The surface covered by the binder is a patch of helices and loops, with a little strand, on subunit F of the A1AO H+ ATPase from Thermoplasmatales. The binder is an antibody Fv with a heavy chain (HC) and a light chain (LC), each numbered sequentially. Every structure and binding effect described here is computed, not measured.

Target sequence: MNNICVIGERELITGFKLIGIGDAFEFKDKNDVLRIFNAKKYKYIFLSQSTERYFNENELNILKSSIDPLVIFVPMPGISEEESVFELAKRILGIDIGD

Starting binder: VH: QVQLQQSGADLVRPGASVKLSCTASGFTVADSLLHWVKQRPEQGLEWIGRIVLKLDIFKYAPKFQDKATLTADTSSNTAYLQLSSLTSEDTAVYYCGRVFSPPSWGQGTTLTVSS VL: DIVMTQSQKLMSTSVGDRVSITCKASQIVDDTVAWYQQKPGQSPKPLIYLASNRYTGVPDRFTGSGSGTDFTLTINNVQSDDLADYFCLQVDPDTGTFGAGTKLELK

Folding the sequences together gives this model.
Amino acid sequence: MNNICVIGERELITGFKLIGIGDAFEFKDKNDVLRIFNAKKYKYIFLSQSTERYFNENELNILKSSIDPLVIFVPMPGISEEESVFELAKRILGIDIGD
Amino acid sequence: QVQLQQSGADLVRPGASVKLSCTASGFTVADSLLHWVKQRPEQGLEWIGRIVLKLDIFKYAPKFQDKATLTADTSSNTAYLQLSSLTSEDTAVYYCGRVFSPPSWGQGTTLTVSS
Amino acid sequence: DIVMTQSQKLMSTSVGDRVSITCKASQIVDDTVAWYQQKPGQSPKPLIYLASNRYTGVPDRFTGSGSGTDFTLTINNVQSDDLADYFCLQVDPDTGTFGAGTKLELK
């Protein structure tokens, strides 16, 4: 799926990989995030909330106000069960077709 | 109570196609990660593919790329495995399974391909 | 393609023993490795996910370990109810691959 990427800790990206999302990157440097954002390759960028502290106020405003790509900041999961990993990935993707 | 109920045993001729069903109760097929698995008599398990309907994810093992088609129908809460151009090598038991939330596996459908 | 090799096709054991079933990947893989148990005439039963995490309801005597290319399912204090076929499964974003299986039987 080329519309979605995830950037963050190993636990976060593992959850996305388990559901079949291959563009999952371990966070190393905020400049990698900004490069991916500015390339406009993805419609959705899921970014670990813990990375917020590395961006200045202007950068955060740009990321949080964007609609294409849509940047979604995700709380770091406390994964203790298989259900948590899958359900977290489902919730993070924000795709609720149904009622 | 989470359950997957698979269609009954089927006997088909070589060259035909078949559509095996897997109906969920206690959860929604569209919101689930489902796997399909093949097991020939006295043999191991083969991973066929994965469907996550809500996310439009359809993945197939290379061996099944031109053999299998995964679909699902939200109104009947049923997942399907379609197998085409059947040969005797397709004679097997086919399982559908929910991987998480919690895991659940169907009872299997025996497919016999016989001339 | 990743190949998952279970070199031990058949293992004979006694009740109370400790048994280790191995699974080797043809290349380094993420820890997205699972273990399944299957008894004759039954559906596969999940035991372990993410290499080392037990599914709910799986007894503590089942332990998964390993990383990279080498993965192991260890059964401590083997019970007669543990006699079954055991399969490893590696899953990546695009595909999945089972090992050929290891049958555990009483000596």

Each trial is compared with the parent sequence, the best design so far. The first parent has no reliably modelled pose, so its residues have no assignable contacts.

## Trial 1

Do HC D31N in CDR-H1 and LC G96A in CDR-L3 make a better or a worse binder?

A worse one, by prediction. Removing a charge and adding a methyl group leave the pose uncertain, so no contacts explain the decline.

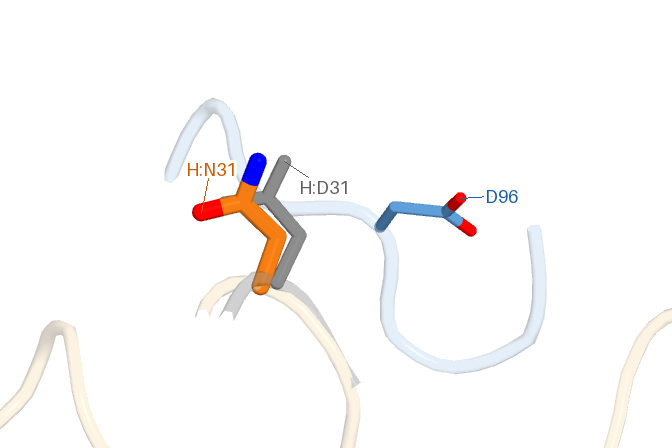
HC D31N near target Asp96, with the old binder laid onto the new pose; close-ups show old side chains in gray, new ones in orange and target residues in blue. Throughout, dashed lines are the polar contacts of just the one model drawn; the text counts only contacts that most of the models share.

## Trial 2

What is the best estimate for HC F100N and S101V, neighbors in CDR-H3: is binding strengthened, weakened or preserved?

Weakened, by this estimate, and still without a dependable pose. Losing the aromatic ring may cost packing surface, but the two mutations cannot be separated.

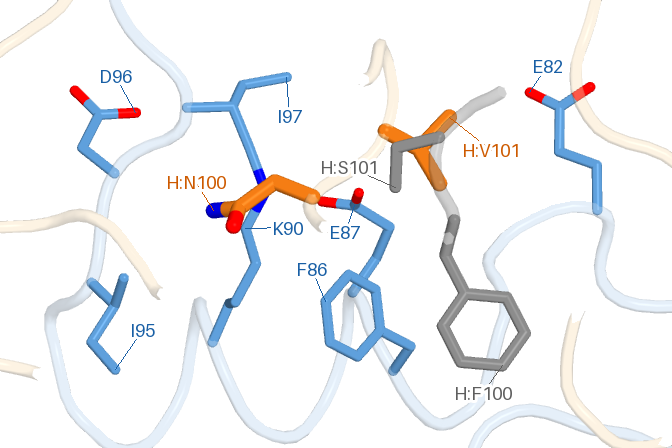
HC F100N and S101V with target residues including Phe86, Ile95, Asp96 and Ile97.

## Trial 3

Is affinity lost or gained with HC D31S in CDR-H1, HC V52M and K54F in CDR-H2, and LC T32L in CDR-L1?

The variant is predicted to lose affinity. These loops become more hydrophobic, yet no convincing pose emerges to show why that fails to help.

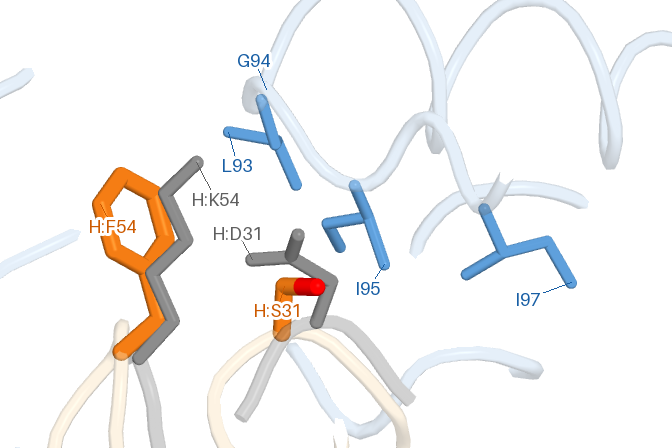
HC K54F and D31S near target Leu93, Gly94, Ile95 and Ile97, with the old binder laid onto the new pose.

## Trial 4

What do HC S101R in CDR-H3, LC T32I in CDR-L1, and LC L50A and Y55R in CDR-L2 do to binding?

They impair it in the model. The set adds two positive charges and trims a leucine, but with the pose unresolved, the cause is unknown.

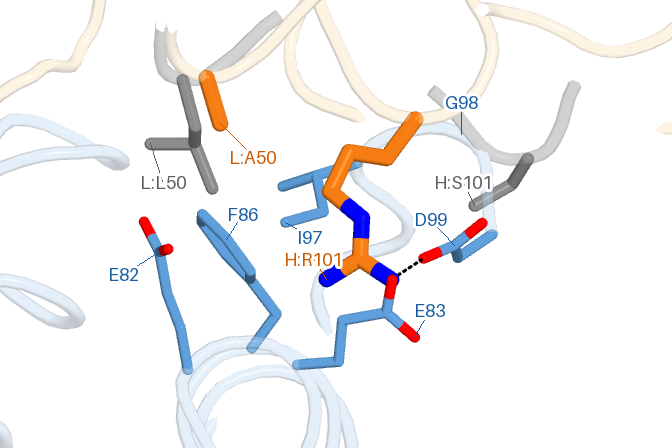
HC S101R and LC L50A near target Glu82, Glu83, Phe86 and Asp99, with the old binder laid onto the new pose.

## Trial 5

Is the binder better or worse with HC L33E in CDR-H1 and HC K59L in CDR-H2?

It is computed to be worse, again with no trustworthy pose. Glutamate would be costly to bury where leucine sat, though this is only a guess.

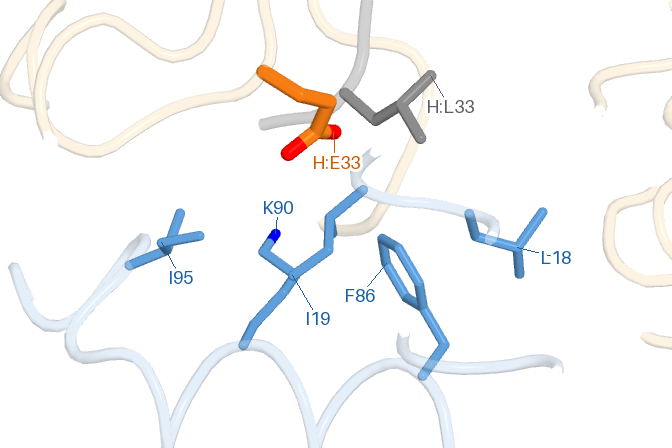
HC L33E with target Leu18, Ile19, Phe86, Lys90 and Ile95.

## Trial 6

Do HC F100N in CDR-H3, LC D30K in CDR-L1, and LC L50P and Y55L in CDR-L2 strengthen, weaken or preserve binding?

They weaken predicted binding, and the placement stays uncertain. Two lost rings, a reversed charge and a backbone-constraining proline are all possible causes.

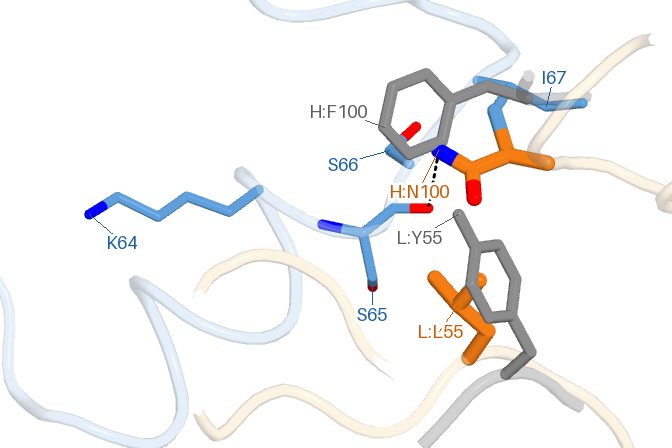
HC F100N and LC Y55L near target Lys64, Ser65, Ser66 and Ile67, with the old binder laid onto the new pose.

## Trial 7

Does the variant with HC L55V in CDR-H2 and HC S101N in CDR-H3 gain or lose affinity?

Neither, as modelled, so the parent sequence stays. Both mutations keep the general character of the side chain, and neither design settles into a clear pose.

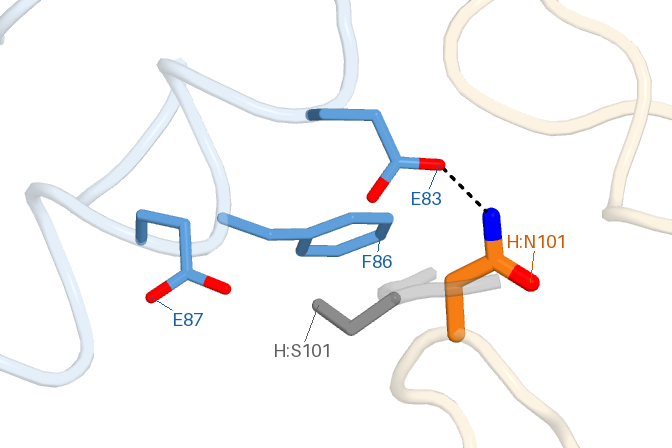
HC S101N with target Glu83, Phe86 and Glu87.

## Trial 8

How do HC I57L in CDR-H2 and LC P93S in CDR-L3 affect binding?

They greatly enhance predicted binding, and both enter the parent sequence. A well-defined pose appears, with HC Leu57 against target Ile19 and Gly20, and LC Ser93 against target Lys17 and Gly20.

Glycine has no side chain, so it allows a close approach. Replacing the rigid proline or moving the isoleucine's branch outward may let the loops fit there, though neither mutation is tested alone.

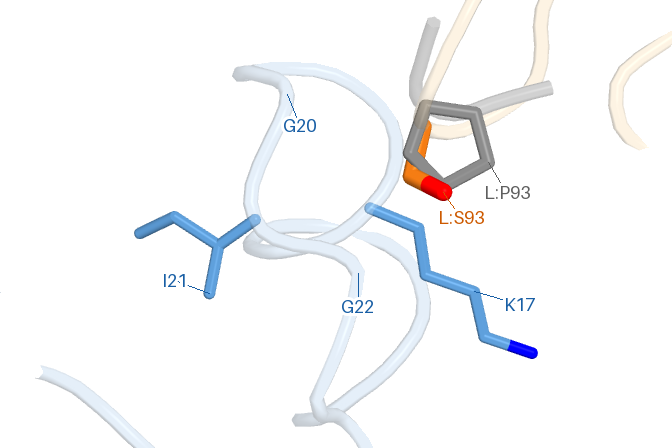
LC P93S with target Lys17, Gly20, Ile21 and Gly22.

## Trial 9

HC Leu57 rests on target Ile19 and Gly20, and HC Phe100 on target Leu18 and Phe86. Do HC L57I and F100V make a better or a worse binder?

A far worse one, by prediction, and the defined pose is lost. Valine probably cannot fill the space of the aromatic ring, and returning to isoleucine may also hurt.

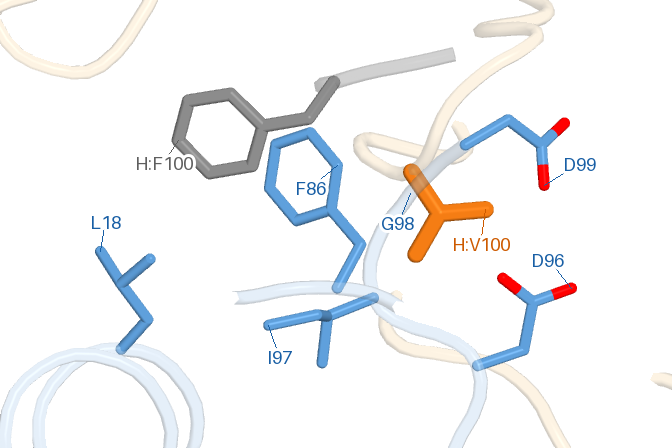
HC F100V near target Leu18, Phe86 and Asp96 to Asp99, with the variant laid onto the earlier design's pose.

## Trial 10

HC Arg98 in CDR-H3 forms a salt bridge with target Asp96, while LC Thr32 lies against target Leu18. Do HC R98H and LC T32Q strengthen, weaken or preserve binding?

They weaken it sharply, by this estimate, leaving no reliable pose. Histidine is shorter than arginine and mostly uncharged, so it probably cannot keep the bridge. The longer, polar glutamine may also fit poorly against leucine.

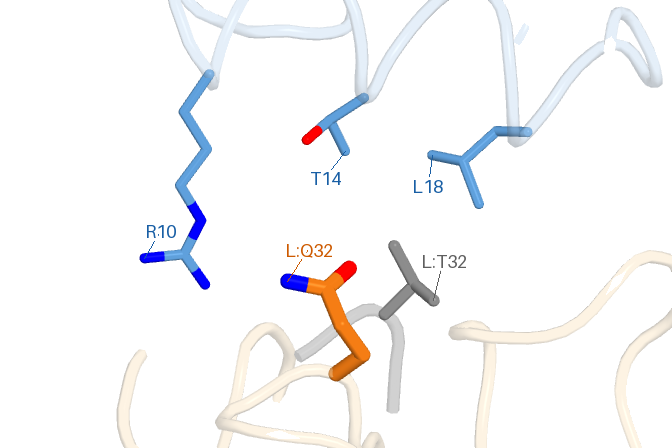
LC T32Q near target Arg10, Thr14 and Leu18, with the variant laid onto the earlier design's pose.

## Trial 11

HC Lys54 hydrogen-bonds to the backbone of target Leu93 and leans on target Ile95, while LC Ser93 meets target Lys17 and Gly20. Is affinity gained or lost with HC K54L and LC S93I?

Much of the predicted affinity is lost, along with the pose. Leucine's side chain cannot donate the hydrogen bond, and isoleucine may be too bulky beside target Gly20. Either could be responsible.

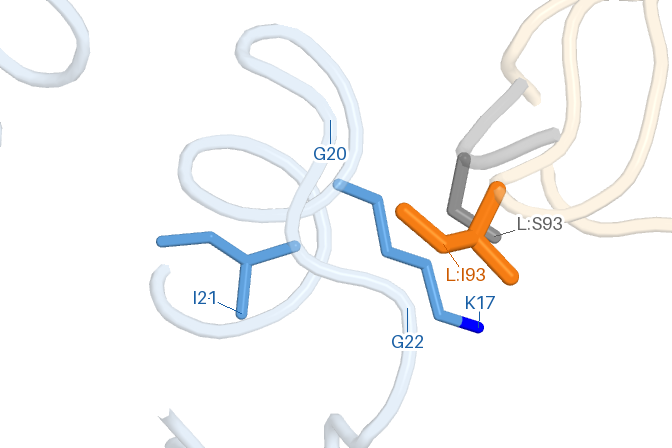
LC S93I with target Lys17, Gly20, Ile21 and Gly22.

## Trial 12

HC Asp31 makes a backbone-to-backbone hydrogen bond with target Asp96, and LC Ser93 sits against target Lys17 and Gly20. HC Pro103 in CDR-H3 and LC Tyr55 have no lasting target contact. What do HC D31N and P103K with LC Y55H and S93A do to binding?

They enhance it in the model, and all four join the parent sequence. HC Asn31 and LC Ala93 keep the earlier contacts, HC Lys103 stays off the target, and LC His55 grazes target Phe86. LC Tyr49 in the framework gains contact with target Val85, while HC Leu57 loses target Ile19 and LC Val91 loses target Leu18.

Alanine keeps LC position 93 small, which seems to suit the close fit. Asparagine might ease repulsion near target Asp96, but D31N is also part of the decline in trial 1, so its own effect is unclear.

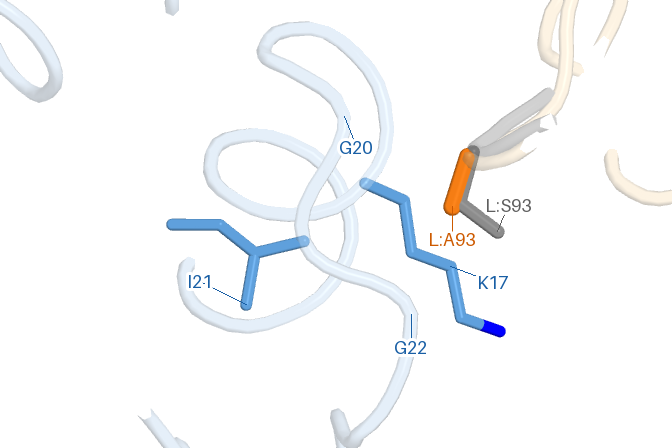
LC S93A with target Lys17, Gly20, Ile21 and Gly22.

## Trial 13

HC Leu55 packs against target Ile95, and HC Pro102 in CDR-H3 makes no consistent contact. Is the binder better or worse with HC L55D and P102E?

It is predicted to be much worse, with no dependable pose. A charged aspartate is probably a poor partner for isoleucine, whereas the nonpolar valine in trial 7 made little difference, albeit without a clear pose. Losing the proline could also loosen CDR-H3.

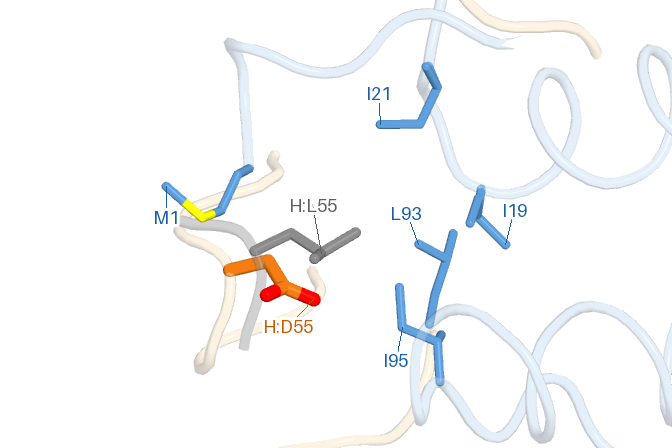
HC L55D with target Met1, Ile19, Ile21, Leu93 and Ile95.

## Trial 14

Neither HC Val99 in CDR-H3 nor LC Val91 in CDR-L3 touches the target steadily. Do HC V99I and LC V91I strengthen, weaken or preserve binding?

They strengthen it, by this estimate, and both pass into the parent sequence. LC Ile91 just reaches target Leu18, HC Ile99 still has no steady contact, and HC Arg50 gains a hydrogen bond to the backbone of target Lys17. The extra carbon at each site may firm up the loops, since so light a contact explains little.

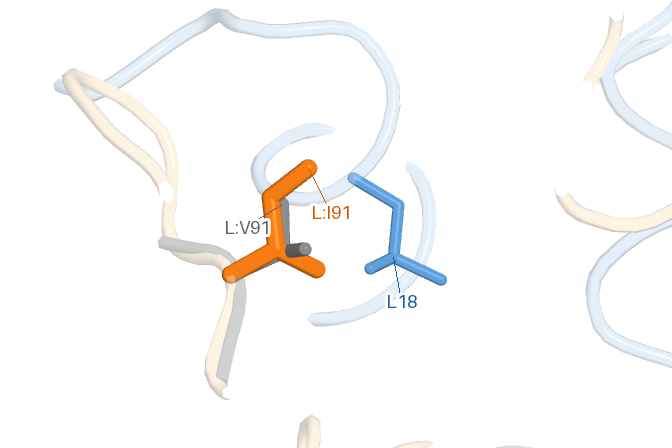
LC V91I with target Leu18.

## Trial 15

HC Ser32 in CDR-H1 brushes target Ile95 and Asp96. HC Phe100 packs against target Leu18 and Phe86 and shares a backbone hydrogen bond with target Asp99. Do HC S32W and F100I gain or lose affinity?

They lose a great deal of predicted affinity, and the pose becomes uncertain. Tryptophan may crowd the target's tail, and isoleucine lacks the flat ring that probably suits the space between target Leu18 and Phe86.

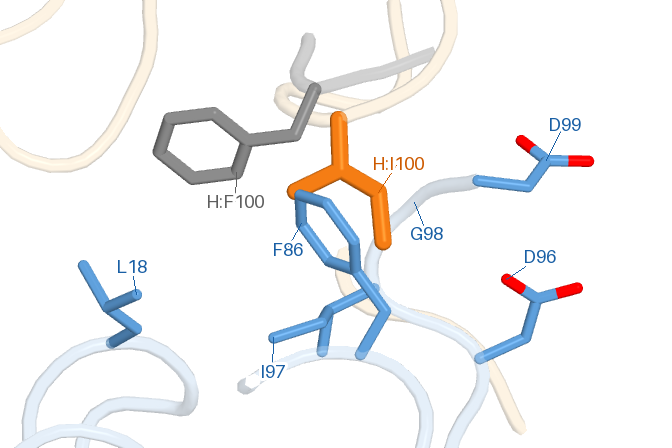
HC F100I near target Leu18, Phe86 and Asp96 to Asp99, with the variant laid onto the earlier design's pose.

## The resulting design

The best design comes from trial 14 and is predicted to bind far better than the start, with a well-defined interface. It carries HC D31N, I57L, V99I and P103K, and LC Y55H, V91I and P93A.

Its sequence: VH: QVQLQQSGADLVRPGASVKLSCTASGFTVANSLLHWVKQRPEQGLEWIGRIVLKLDLFKYAPKFQDKATLTADTSSNTAYLQLSSLTSEDTAVYYCGRIFSPKSWGQGTTLTVSS VL: DIVMTQSQKLMSTSVGDRVSITCKASQIVDDTVAWYQQKPGQSPKPLIYLASNRHTGVPDRFTGSGSGTDFTLTINNVQSDDLADYFCLQIDADTGTFGAGTKLELK

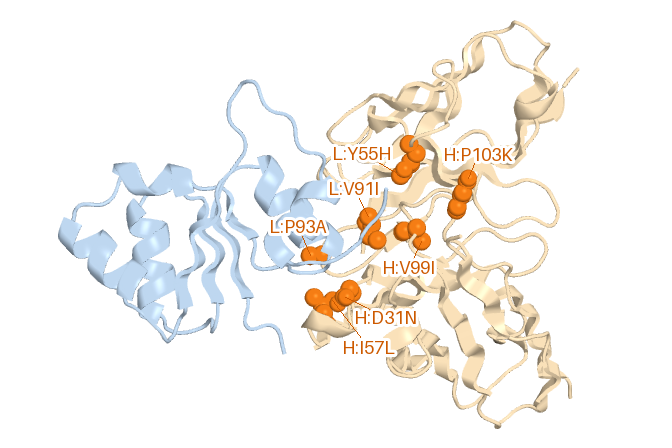
The whole final complex, with the target pale blue, the binder pale orange and side chains that differ from the start as orange spheres.

## What does this target want from a binder?

The predictions favor nonpolar and aromatic cover for the target's helices. HC Phe100 spans target Leu18 and Phe86, LC Thr32 meets Leu18, and LC Tyr49, Leu50 and His55 together cover target Thr14, Val85 and Phe86.

Around target Gly20, they favor a small residue, alanine or serine, at LC position 93, alongside HC Leu57. HC Arg50 and Lys59 donate hydrogen bonds to the target backbone here, and LC Asp30 pairs with target Lys17.

Along the target's tail, they favor a mix of packing and polar bonds. HC Val52, Lys54 and Leu55 surround target Ile95, with Lys54 also bonding to the backbone of target Leu93. HC Leu33 lies against target Ile97, and HC Arg98 pairs with target Asp96. The backbones of HC Asn31 and Leu33 also bond to Asp96, while HC Phe100 and Ser101 bond to target Asp99.

The predictions disfavor losing the ring at HC position 100, replacing HC Arg98 or Lys54, placing acids at HC positions 33 or 55, and adding bulk at HC position 32 or LC positions 32 and 93. Every trial combines mutations, so each of these single-position preferences remains an inference.